Client: The target is the protein with UniProt accession O67189: METTIFQFQKTFFTKPPKERVFVLHGEEQYLIRTFLSKLKEKYGENYTVLWGDEISEEEFYTALSETSIFGGSKEKAVVIYNFGDFLKKLGRKKKEKERLIKVLRNVKSNYVFIVYDAKLQKQELSSEPLKSVASFGGIVVANRLSKERIKQLVLKKFKEKGINVENDALEYLLQLTGYNLMELKLEVEKLIDYASEKKILTLDEVKRVAFSVSENVNVFEFVDLLLLKDYEKALKVLDSLISFGIHPLQIMKILSSYALKLYTLKRLEEKGEDLNKAMESVGIKNNFLKMKFKSYLKANSKEDLKNLILSLQRIDAFSKLYFQDTVQLLRDFLTSRLEREVVKNTSHGG

The starting nanobody is: QVQLQESGGGLVQPGGSLRLSCAASGFTFSSYDMSWVRQAPGEGREWVSSISDSGGYTYYADSVKGRFTIARDNVKNTLYLLMDSLKSDDTAVYYCAKDDYYWDLSGSFDYWGQGTQVTVSS

Consultant: Every structure and binding verdict here is a prediction from a modeled interface, not a measurement.

Client: Numbering each chain sequentially, do the binder substitutions Y57N and Y101E give the target a stronger partner?

Consultant: No, a roughly equivalent one is predicted, so the start remains the working design. Originally, Y57 in CDR2 rests on target E2, T3, T4 and V141, and Y101 in CDR3 on target F6 and R149. The variant cannot be placed reliably, so contacts cannot explain the tie.

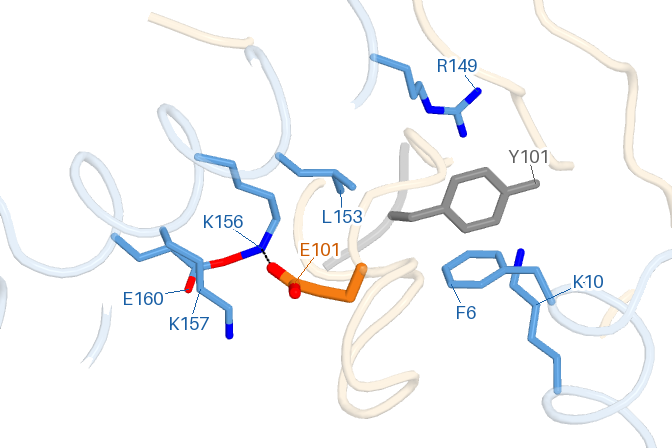
Y101E near target F6, R149 and K156, with the old side chain gray, the new one orange and target residues blue. Throughout, dashed lines are the polar contacts of just the one model drawn; some don't hold up in repeat predictions, and the text doesn't count them.

Client: Could D33E, Y57S, D99E, Y102D and L105F cost the binder some grip?

Consultant: No, the predicted grip tightens, and this becomes the working design. The binder shifts, and F105 in CDR3 keeps target L31 while reaching Y30, L153 and L181. E99 retains the salt bridge to target K10 and E33 meets target T4, while S57 and D102 give up the tyrosines' packing. The phenyl ring plausibly suits its hydrophobic surroundings, but no substitution is isolated.

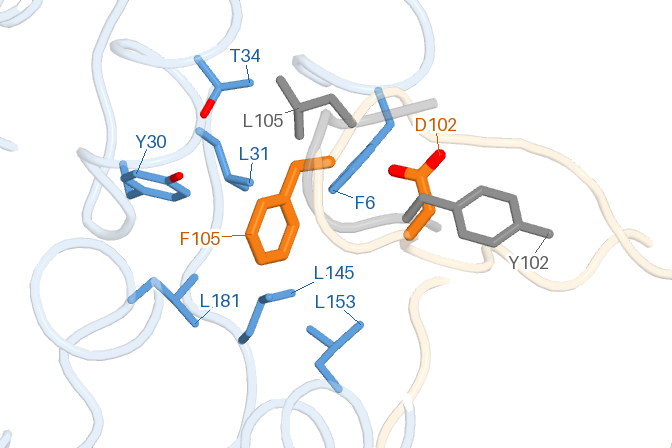
L105F and Y102D with target Y30, L31, L153 and L181.

Client: Is binding preserved, improved or reduced following Y32H, S50Y and S106T?

Consultant: Preserved, by prediction, so none is kept. H32 in CDR1 adds a hydrogen bond to target R149, and Y50 in CDR2 leans on target T4. However, T106 loses serine's light contacts, and binder Y101 and W103 shed some packing, so gains and losses may cancel.

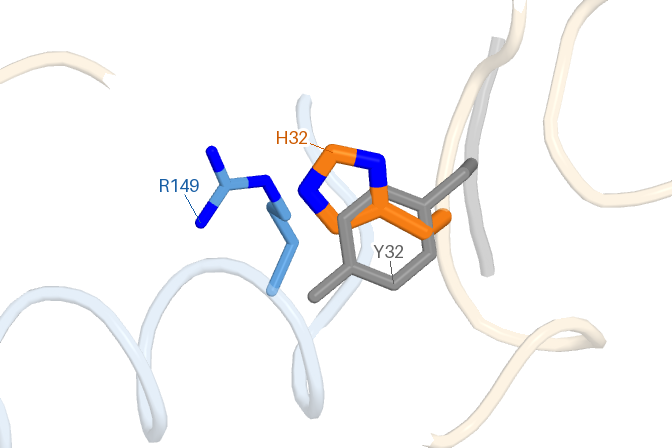
Y32H beside target R149.

Client: Is the design with E33D, S57H and S108E an improvement?

Consultant: No, it is predicted to be on par, and the working design stands. The shorter D33 leaves target T4, H57 only grazes target K119 and N143, and E108 loses a faint contact with target K10. These positions seem to contribute little in this setting.

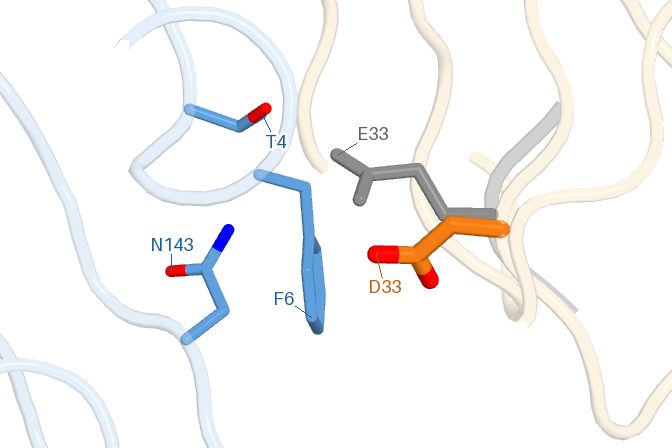
E33D near target T4, F6 and N143.

Client: Do S50Y, S57E and S106T make a stronger partner?

Consultant: Yes, a slightly stronger one is predicted, and all three carry forward. Where serine scarcely reached the target, Y50 lies against T4 and hydrogen-bonds to N143. E57 forms a salt bridge with target K119, while T106 just brushes target K38. S50Y and S106T brought no gain alongside Y32H, so adding E57 or retaining Y32 may make the small difference.

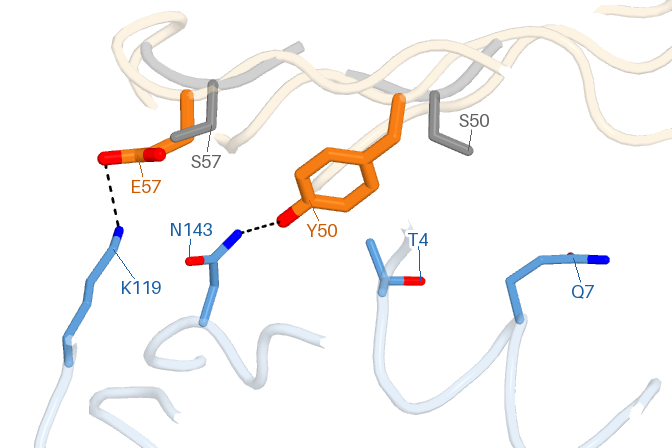
S50Y and S57E with target T4, Q7, K119 and N143.

Client: Could E33D, E57S, T106S, S108Y and Y111H loosen the grip?

Consultant: No, the modeled grip tightens greatly, giving a new working design. D33 holds the same salt bridge to target R149 that E33 now makes, and S106 gains a hydrogen bond to target K38. S57 surrenders the bridge to target K119, which therefore looks dispensable. Y108 skims target F6, K10 and K156, and position 111 still has no stable contact. Binder W103 also gains a backbone hydrogen bond to target K185. CDR3 may sit better overall, but the credit belongs to the set.

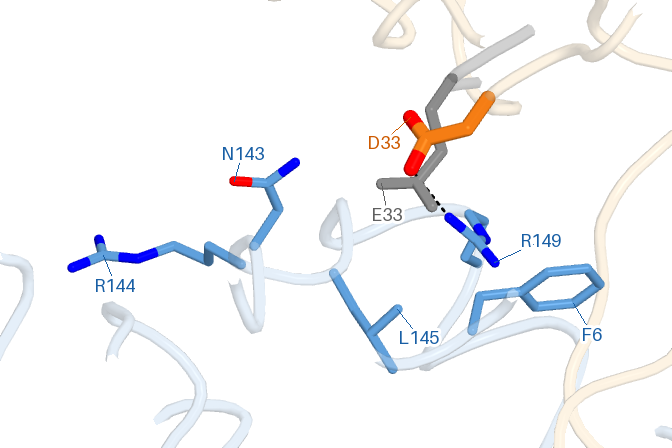
E33D among target F6, N143 and R149.

Client: What happens to binding after K98R and Y101F?

Consultant: It is predicted to fall, so both are dropped. Neither side chain at 98 engages the target. F101 keeps most of tyrosine's packing, trading target L31 for L153, while the binder loses D33's bridge to target R149 and Y50's bond to target N143. Those indirect losses may matter, and either substitution could cause them.

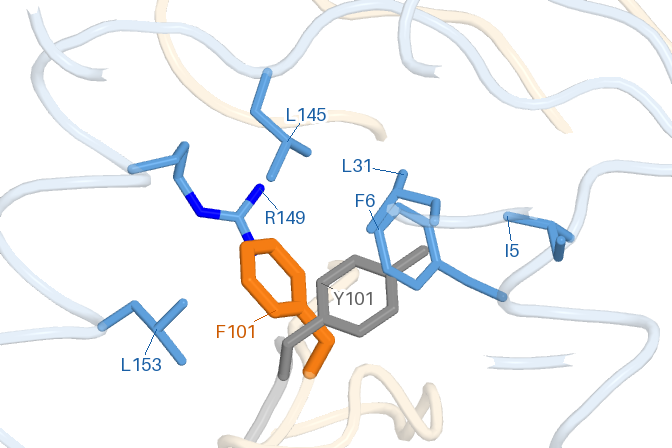
Y101F among target F6, L31, L145, R149 and L153.

Client: Do D33W and Y50S improve on the working design?

Consultant: No, they are a large predicted step backward. Tryptophan cannot replace D33's charge pairing with target R149, and serine lacks Y50's reach toward target T4 and N143. That is an inference from chemistry, since the variant has no dependable pose.

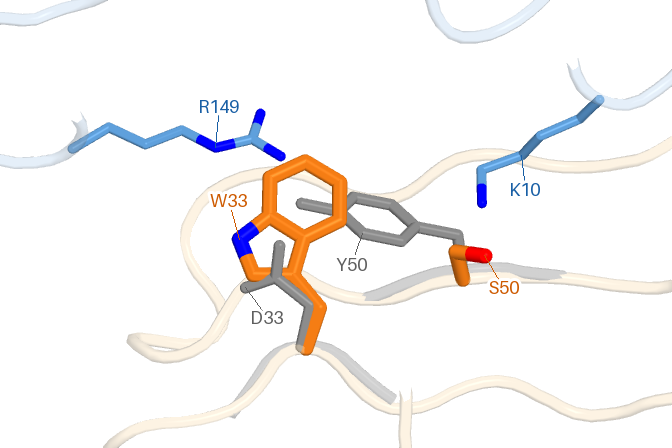
Y50S and D33W near target K10 and R149, with the old binder laid onto the new pose.

Client: Would D33E, K98R and G107A give the target a stronger partner?

Consultant: No, a far weaker one is predicted. E33 keeps the bridge to target R149, and R98 stays out of contact. A107 presses on target F6, which glycine only grazed, while binder E99 loses its packing there and binder S31 and Y50 lose hydrogen bonds. The added methyl may disturb CDR3, though it is not tested alone.

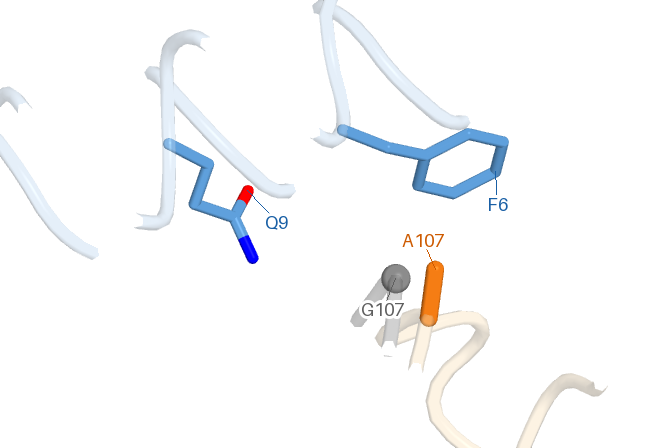
G107A beside target F6 and Q9.

Client: Could Y50S and S57H cost some grip?

Consultant: Yes, the predicted grip loosens sharply, and no trustworthy pose emerges. S57 hardly reaches target N143, whereas Y50 bonds to it and covers target T4. Since S57H appeared earlier in a neutral design, losing the tyrosine is the likelier cause.

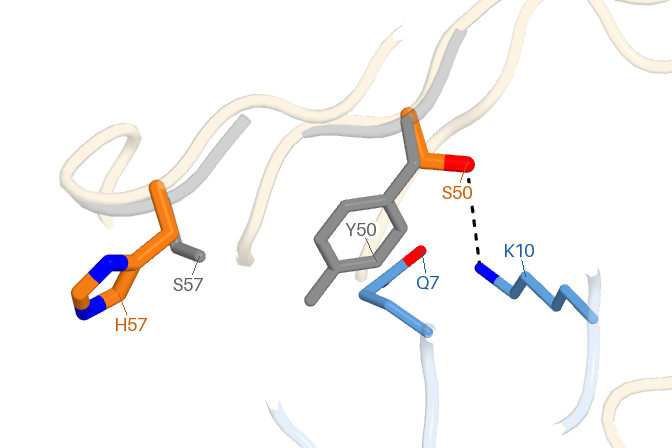
Y50S and S57H near target Q7 and K10, with the old binder laid onto the new pose.

Client: Is binding preserved, improved or reduced following D100E?

Consultant: Improved, in the prediction, and E100 joins the working design. D100 in CDR3 lightly touches target F6, R149 and K156; E100 does likewise and also brushes L153. The extra methylene may position the acid better near the two basic residues. The gain belongs to this substitution, although such faint contacts do not fully explain it.

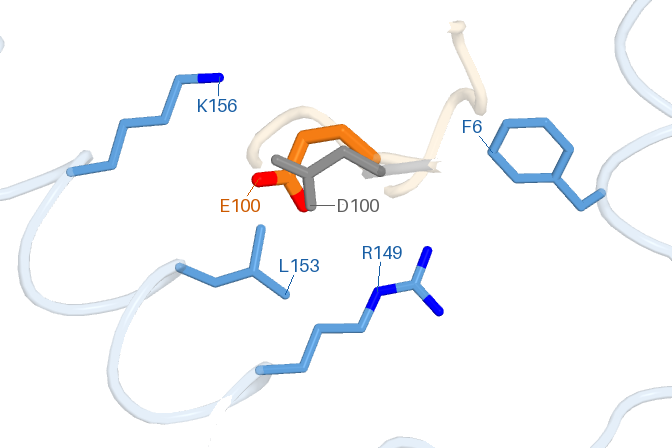
D100E with target F6, R149, L153 and K156.

Client: Is the design with Y50S, D53Y and E100D an improvement?

Consultant: No, it is a major predicted setback. The binder shifts: S50 bonds to target K10 in place of tyrosine's T4 and N143 contacts, and position 53 moves from grazing target S146 to resting on Q152. D100 pairs with target K156 but sits near the like-charged E160. Binder S31 and Y32 lose their hold on target S146, E148 and R149, and the new contacts apparently fail to compensate.

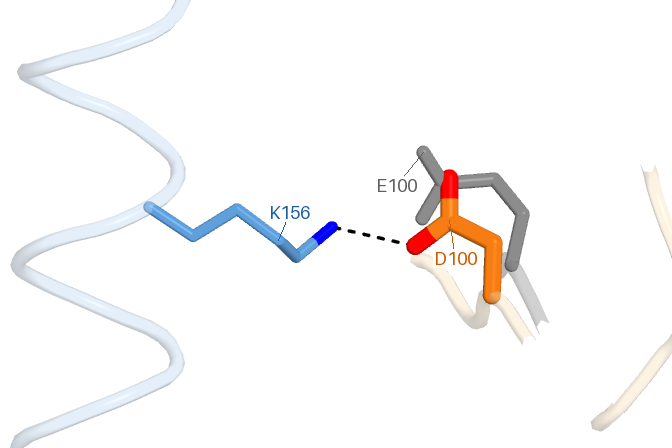
E100D beside target K156, with the old binder laid onto the new pose.

Client: Do Y59R and W103H make a stronger partner?

Consultant: No, a much weaker one is expected. Y59 covers target E2, T3, T4 and V141. W103 nestles against target L153, V154, K157, K185 and V188 and hydrogen-bonds to E189. The variant's placement is uncertain, but a flexible arginine and a smaller histidine probably cannot replace those broad rings.

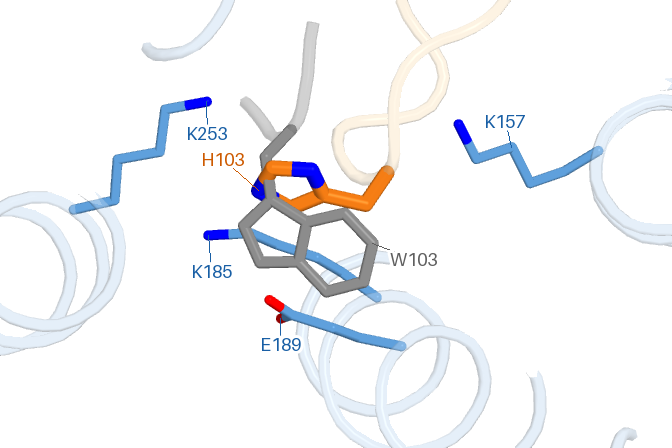
W103H near target K157, K185 and E189, with the old binder laid onto the new pose.

Client: Could Y59L, W103R and F109Y cost the binder some grip?

Consultant: Yes, the computed grip loosens, so the working design stays. R103 leaves tryptophan's largely hydrophobic site for a salt bridge with target E160, and L59 loses target V141. Y109 keeps phenylalanine's packing on target F6 and K10 and adds a hydrogen bond to Q7. The new polar contacts seem not to repay the lost packing and the broken bridges to target R149 and K185.

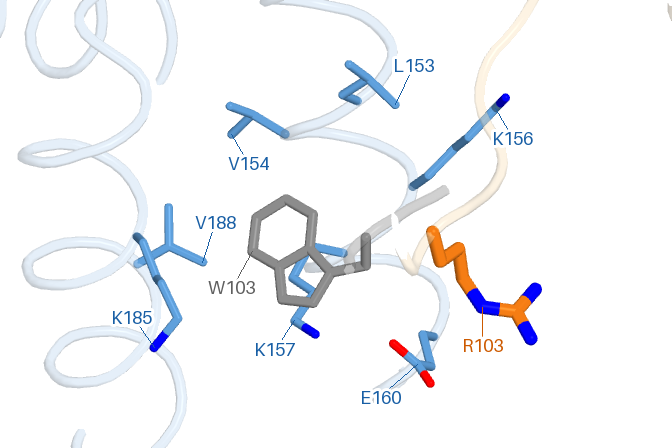
W103R with target L153, V154, E160, K185 and V188.

Client: Which design is best overall?

Consultant: The one made by adding D100E, predicted to bind far better than the start. It carries S50Y, Y57S, D99E, D100E, Y102D, L105F, S108Y and Y111H.

Its sequence is: QVQLQESGGGLVQPGGSLRLSCAASGFTFSSYDMSWVRQAPGEGREWVSYISDSGGSTYYADSVKGRFTIARDNVKNTLYLLMDSLKSDDTAVYYCAKEEYDWDFSGYFDHWGQGTQVTVSS

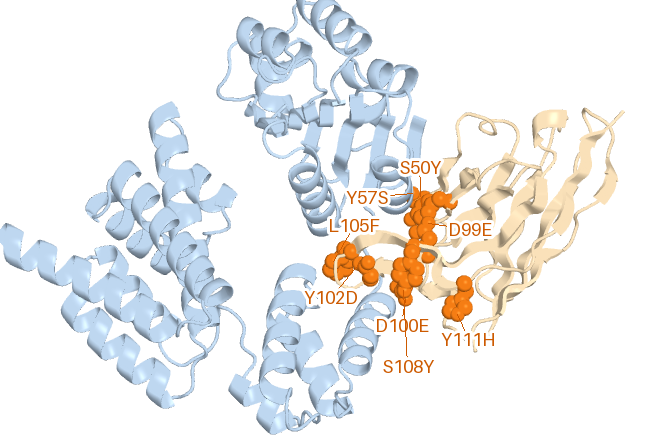
The final complex, with the target pale blue, the binder pale orange and side chains that differ from the start as orange spheres.

Client: What does this target want from a binder?

Consultant: The predictions favor an aromatic CDR3: Y101 against target F6, L31 and L145, W103 against L153, V154 and V188, F105 against Y30, L31 and L181, and F109 against F6 and K10. Binder W47, Y50 and Y59 add rings along the target's N-terminal stretch.

Around that core, they favor acids facing basic residues, with binder D33 pairing with target R149 and binder D104 with target K185. Glutamate is preferred to aspartate at binder position 100, the only substitution tested alone. Small residues appear to suit 106 and 107, which hydrogen-bond to target K38 and, through the backbone, Q9.

They disfavor designs that shrink Y50 back to serine, replace Y59 and W103, or add bulk at G107, though each warning rests on combined substitutions. A new salt bridge is no assurance of better predicted binding, especially when aromatic packing is given up for it.